# Reading a minibinder interface on an acyl-CoA thioesterase

The surface covered here is an exposed β-strand and its neighbouring loops, a mixture of charged and hydrophobic side chains. It belongs to the target, an acyl-CoA thioesterase from the Bacteroidota/Chlorobiota group, and its partner is a 66-residue minibinder. All structures and binding outcomes below are computed, not measured.

Target sequence: MSILNLKDFKHTVSIRVRTFDVDSQGIVHNMNYFKYYEVGRVEYRRNFGYKINKTGVFDDGLKVVVVRNEVDYISFAYLDDILNVHTRISWIKNSSFCFEQIITNQNNETVISRANGILVNLDSFNRPETLKEKFVNEIKSFENNLKILKND

Starting binder: GKPPNRVRIIVRWDEEAGRAKTGVIPLVAESPASADEDTGATDADAEWVYKSGDELHALLKEVLSN

The predicted pose of the binder on its target:
Amino acid sequence: MSILNLKDFKHTVSIRVRTFDVDSQGIVHNMNYFKYYEVGRVEYRRNFGYKINKTGVFDDGLKVVVVRNEVDYISFAYLDDILNVHTRISWIKNSSFCFEQIITNQNNETVISRANGILVNLDSFNRPETLKEKFVNEIKSFENNLKILKND
Amino acid sequence: GKPPNRVRIIVRWDEEAGRAKTGVIPLVAESPASADEDTGATDADAEWVYKSGDELHALLKEVLSN
Repeated sequence: MSILNLKDFKHTVSIRVRTFDVDSQGIVHNMNYFKYYEVGRVEYRRNFGYKINKTGVFDDGLKVVVVRNEVDYISFAYLDDILNVHTRISWIKNSSFCFEQIITNQNNETVISRANGILVNLDSFNRPETLKEKFVNEIKSFENNLKILKND
Repeated sequence: GKPPNRVRIIVRWDEEAGRAKTGVIPLVAESPASADEDTGATDADAEWVYKSGDELHALLKEVLSN
């Protein structure tokens, strides 16, 4: 097993696994991992003082969509576990960026899952749009190990 | 103990079909050392399916339990 390296993860949110999240054996259903990861991404953006409306849109000037998710399912999570969702942005391109996330069990530090999600910023016509300088600068100031990549 | 298995799931938009599709890659470790590796598994390694959430969950439980 690779050495778990959380040093680059400065944002964490804790989530308690609830009855509705698990199957009859108390094991978290795979679809609920996407919900946990989304909570992590939402709270990450809230960390910069932005507000989210009732339709899930932040007031940070971005209209982003998730175009790809990669999720590694490593260990089971169970009813009443407390999961730590660690979130960072690992790279930024012209109109896209990647959330890198890890879920660990709070009690024993077990790695439950890892994920990468690629988001694309869109204009009002749903075409890729260059990320705003303010957004890029905020992420550059926050992240320790951010890769700035050439164009999409 | 047996090295842990993993399952990688890739969800992406399929523009030709107009819907999301799911790629499933069982990542079976042969040794504790190989369990730590980034296998570099990609879309080409995936079985692309339109499984229900319940069917996918059943598969995950099977792979991770072994």

Each trial edits the reference, meaning the best design so far. Edits carry forward only when the variant becomes the new reference.

## 1. D54->Y

Tyrosine replaces D54 in the binder's second helix. The starting design has no reliable placement on the target, so its contacts are uncertain. Under this edit, the predicted interaction is essentially unaffected, and the placement stays unresolved.

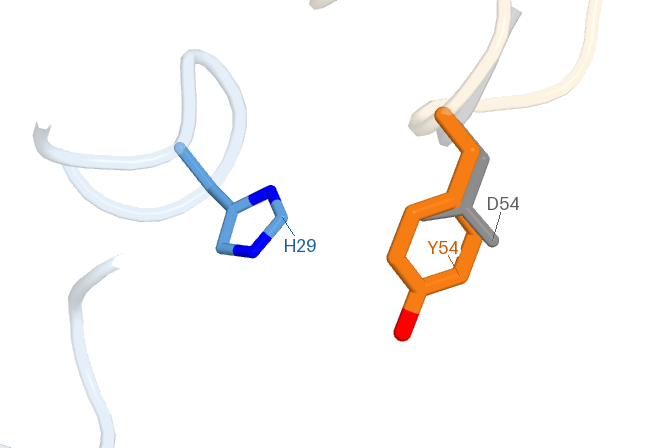
D54->Y near target H29, with the old side chain gray, the new one orange and target residues blue. The close-ups each come from a single predicted structure, whose polar contacts are dashed; the text follows the consensus of the predictions, so the two can differ.

## 2. G53->H

Next door, binder G53, whose contacts are also uncertain, becomes histidine. This leaves the modelled binder about as sticky as before. There is still no dependable pose to interpret.

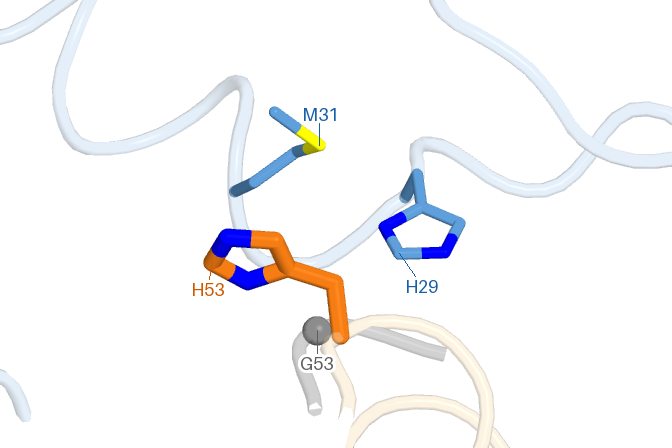
G53->H with target H29 and M31.

## 3. L60->D

Further along that helix, L60, with no established partners, becomes aspartate. The variant behaves as a poorer binder in the prediction. Its pose remains uncertain, though a charge may be costly where a hydrophobic side chain would be buried.

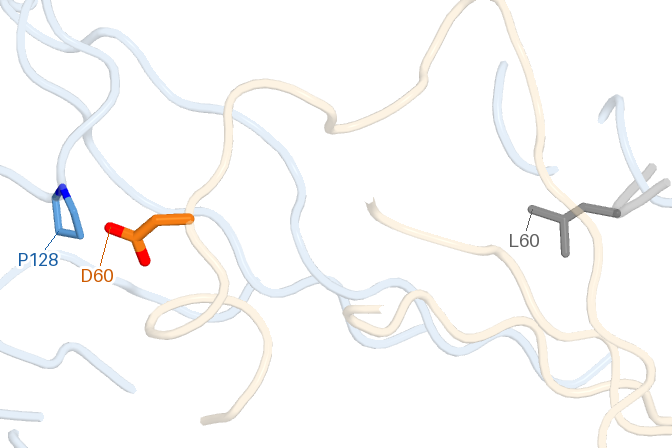
L60->D with target P128, the old binder overlaid on the new pose.

## 4. L60->I

The same leucine now becomes isoleucine. This variant is expected to surpass the reference in binding, and replaces it. The binder now has a credible pose, with I60 against target N30 and Y73. Since leucine is similarly hydrophobic, shape probably matters here as well as greasiness.

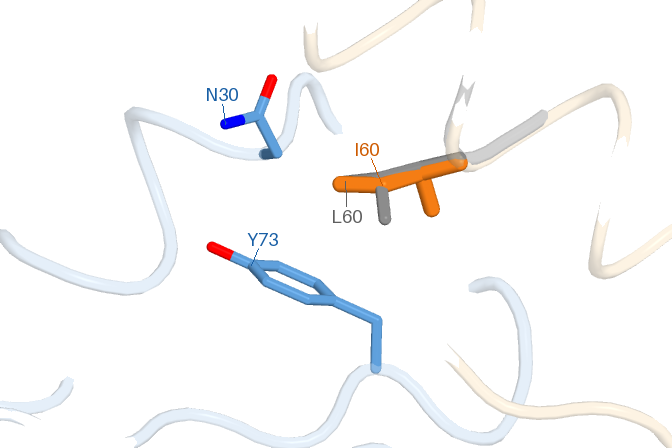
L60->I with target N30 and Y73.

## 5. D36->L

Leucine replaces D36, which sits in the binder's first helix and only grazes target M1. Predicted affinity improves greatly, and this becomes the reference.

L36 nestles against target L4, I102 and V111, while its backbone hydrogen-bonds to R114 and the backbone of L4. Binder A35 gains contact with target I74, although binder R6 loses a salt bridge to target D72. The likely benefit is covering a hydrophobic patch that suits aspartate poorly.

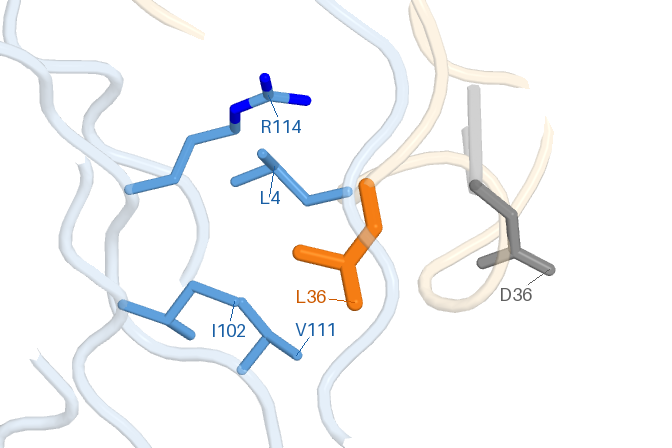
D36->L with target L4, I102, V111 and R114, the old binder overlaid on the new pose.

## 6. R12->S/A20->M

R12, in the binder's first strand, lies against the similarly positive target R68, while A20, in the second strand, has no lasting target contact. With serine and methionine there, the predicted interaction is favoured, and both edits carry forward.

S12 still touches R68, M20 brushes target V66 and V67, and binder W13 gains packing with V67. Relief of charge repulsion is plausible, but neither edit is tested alone.

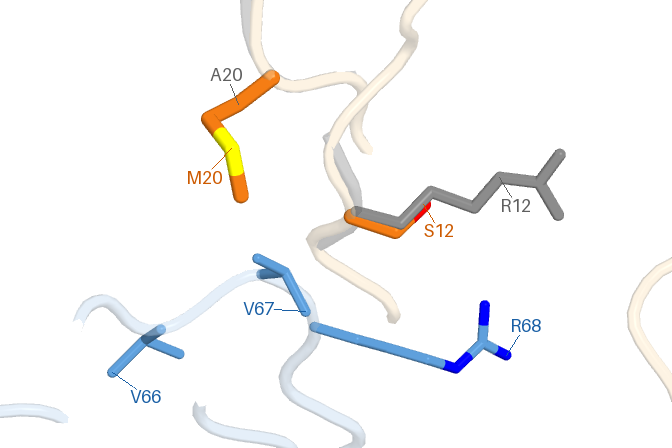
R12->S/A20->M with target V66, V67 and R68.

## 7. I10->Q

Binder I10, a first-strand residue resting on target E70, becomes glutamine. This renders the modelled binder far less sticky. Q10 keeps that contact and adds a hydrogen bond to target R68, so the contacts do not explain the drop. Perhaps β-branched isoleucine holds the strand in shape better.

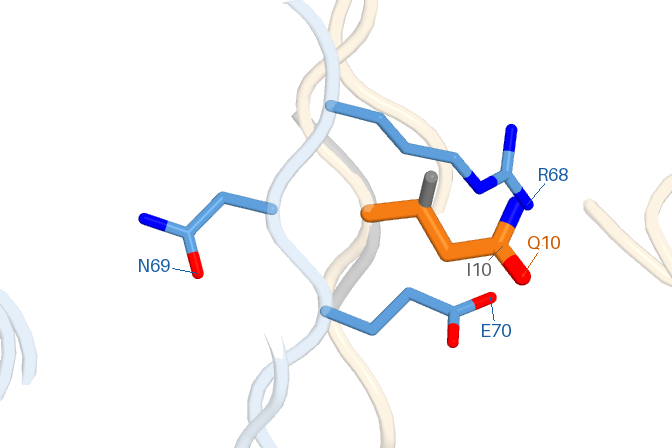
I10->Q with target R68, N69 and E70.

## 8. V11->E/E37->A

Binder V11 touches target F34 and pairs with the backbone of N69, while binder loop residue E37 bonds through its backbone to target R114. The doubly edited variant is modelled as roughly equivalent to the reference. The F34 contact goes, but both hydrogen bonds persist, presumably because they need no particular binder side chain.

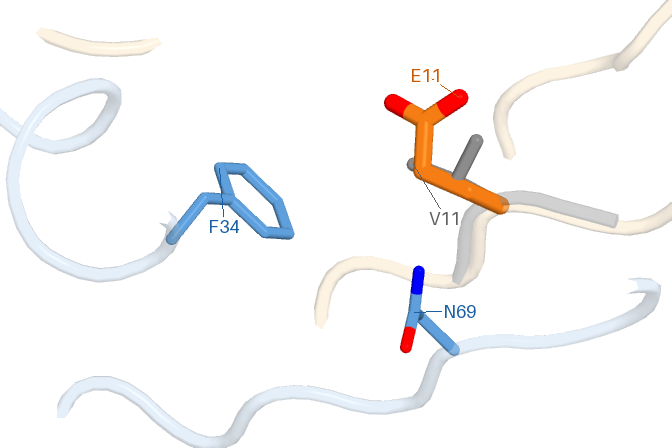
V11->E with target F34 and N69.

## 9. I9->L

Leucine replaces binder I9, which pairs with the backbone of target V71 and leans on Y73. The variant is expected to bind about as well as the reference. L9 keeps both contacts, suggesting that either hydrophobic shape fits.

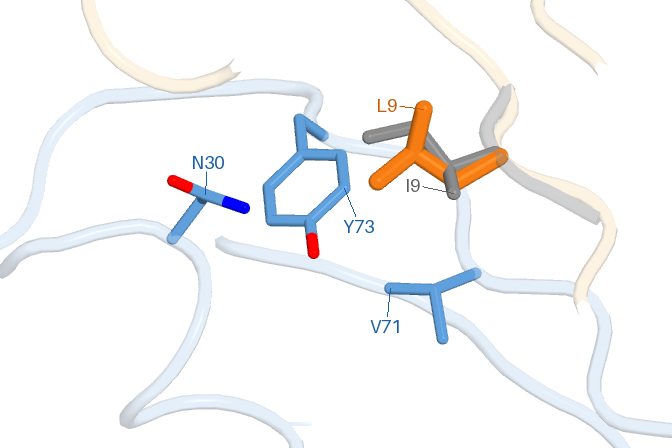
I9->L with target N30, V71 and Y73.

## 10. H57->L

Leucine replaces H57 of the binder's second helix, which touches target D23 and H29 and hydrogen-bonds to D23 and N30. Predicted affinity declines. L57 retains the packing and its own backbone bond to N30, but loses the side-chain bonds to D23 and the N30 backbone. This site appears to reward histidine's polar ring.

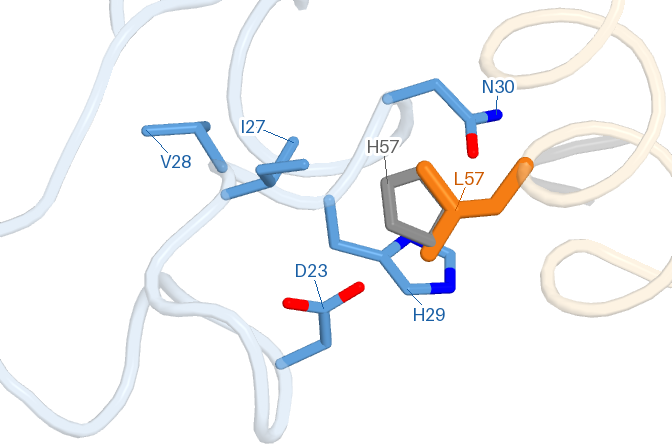
H57->L with target D23, I27, V28, H29 and N30.

## 11. R8->P/K61->E

Binder R8, in the first strand, forms a salt bridge with target D72. Binder K61, in the second helix, forms one with target D23, hydrogen-bonds to Q25 and touches F76. With proline and glutamate in their places, the predicted interaction is strongly disfavoured.

Both bridges vanish. P8 hardly reaches the target, and E61 keeps Q25 and F76 but brings negative charge beside D23. Strand distortion and repulsion could each contribute, and their shares cannot be separated.

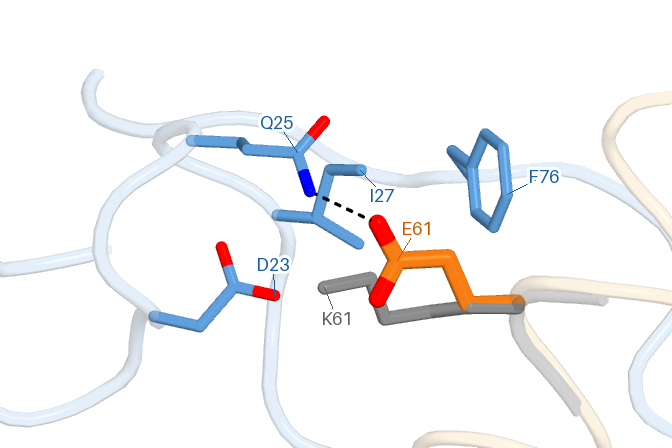
K61->E with target D23, Q25, I27 and F76.

## 12. R8->K

Binder R8, which touches target M1 besides pairing with D72, now becomes lysine. The edit makes the binder less sticky in the prediction. K8 forms salt bridges with target E70 and D72 but loses M1. Charge alone seems insufficient, and arginine's reach or broad tip may fit better.

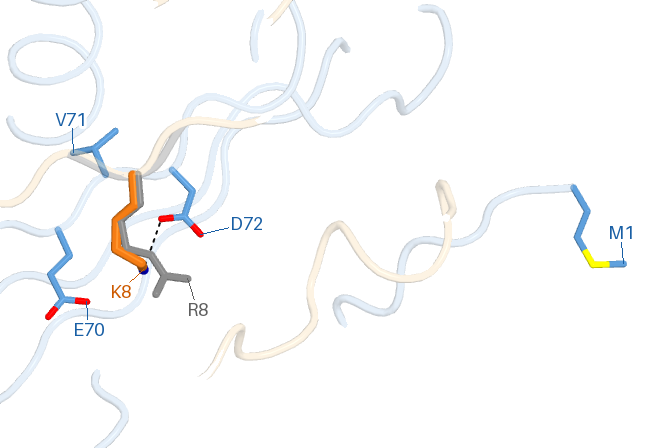
R8->K with target M1, E70, V71 and D72.

## 13. R6->Y

Early in the binder's first strand, R6 rests against target I74 and is changed to tyrosine. The variant is modelled as an improved binder and becomes the reference.

Y6 covers target D72 as well as I74. Binder V7, P32 and L36 gain packing with target Y73, V111 and R114 respectively, while some other contacts lapse. The flat ring may seat this end of the interface more snugly.

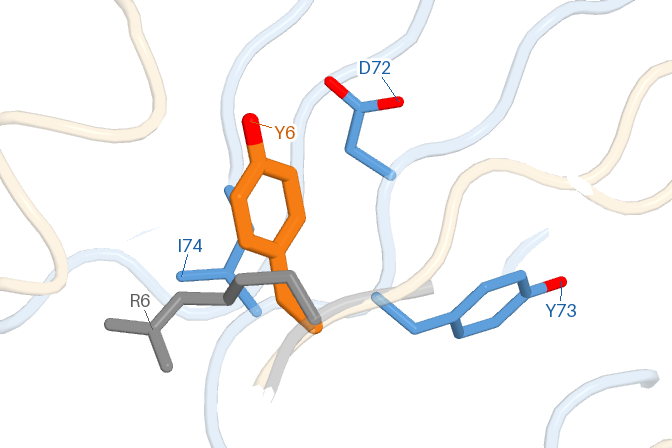
R6->Y with target D72, Y73 and I74.

## 14. S34->E/A35->L

In the binder's first helix, S34 skims target S2 and A35 meets target I74. Given glutamate and leucine there, binding is expected to fall short of the reference. E34 finds no steady partner and L35 keeps I74, while binder P32 and L36 lose target V111 and I102 respectively. Added bulk from either edit may shift the helix.

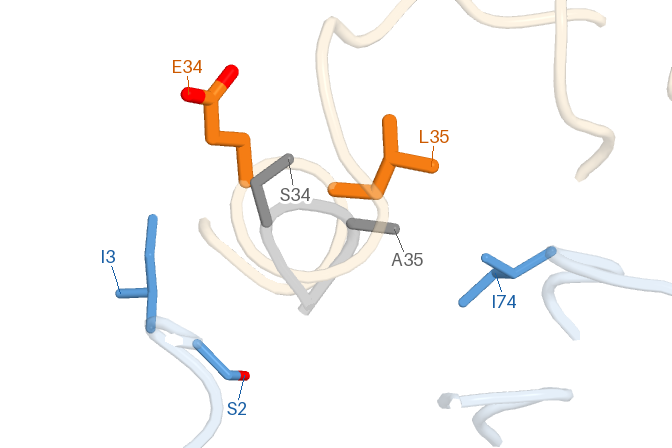
S34->E/A35->L with target S2, I3 and I74.

## 15. A33->T

Threonine replaces A33, which touches target S2 from the same helix. Predicted affinity shows no real departure from the reference. T33 also reaches target I3 and L4, but this extra contact apparently adds little.

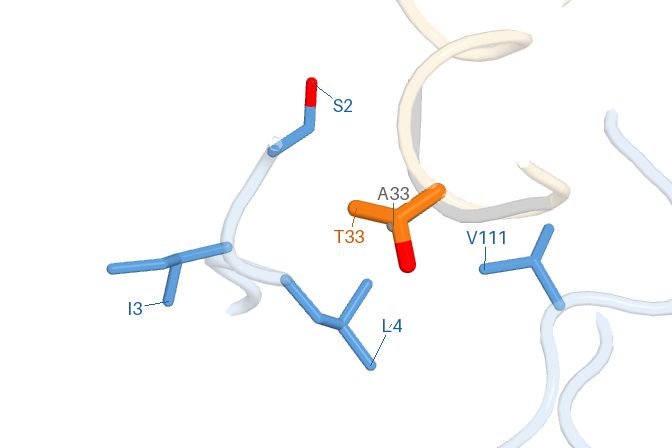
A33->T with target S2, I3, L4 and V111.

## 16. I9->E/A33->I

Binder I9, beside target V71 and Y73, becomes glutamate, and binder A33, beside target S2, becomes isoleucine. Under these edits, the predicted interaction is disfavoured.

E9 keeps its backbone pairing, touches target F34 and hydrogen-bonds to Y73, but binder H57 loses its backbone bond to target N30. I33 makes the same contacts as the tolerated threonine. That points toward the charge at position 9, without isolating it.

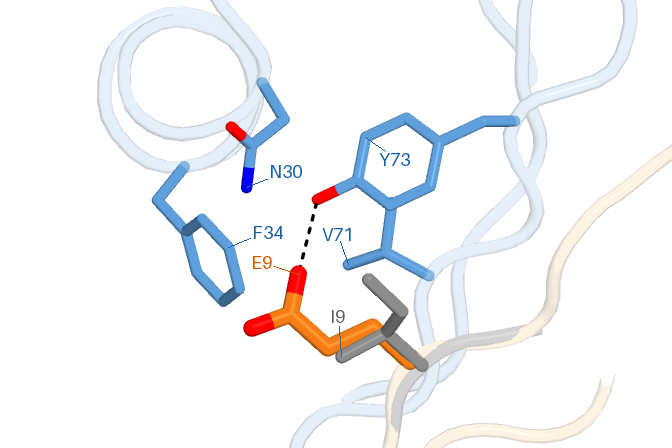
I9->E with target N30, F34, V71 and Y73.

## What this target wants from a binder

The best design comes from trial 13. It carries R6->Y/R12->S/A20->M/D36->L/L60->I and is predicted to bind far better than the start.

Final binder: GKPPNYVRIIVSWDEEAGRMKTGVIPLVAESPASALEDTGATDADAEWVYKSGDELHALIKEVLSN

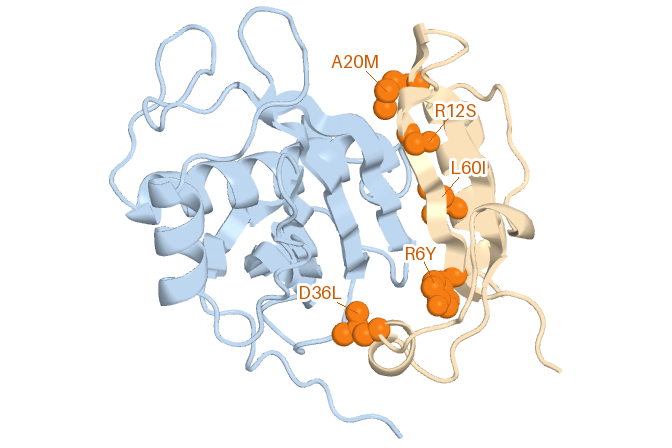
The final complex, with the target pale blue, the binder pale orange and side chains that differ from the start as orange spheres.

The predictions favour a binder strand whose positions 7, 9, 11 and 13 pair backbone to backbone with target Y73, V71, N69 and V67. Along it they prefer tyrosine at 6, arginine at 8 facing target D72, isoleucine or leucine at 9, and isoleucine at 10. A small neutral residue at 12 may suit target R68, though it is tested only alongside M20.

On the binder's helices, they favour leucine at 36 for the patch around target I102 and V111, and isoleucine at 60 against target N30 and Y73. Near target D23, they favour a hydrogen-bonding histidine at 57 and probably a positive charge at 61.

They argue against aspartate at binder positions 36 and 60, glutamine at 10, lysine at 8 and leucine at 57. Paired edits also cast doubt on proline at 8, glutamate at 9 or 61, and larger residues at 34 and 35. Extra hydrogen bonds or salt bridges alone do not ensure better predicted binding.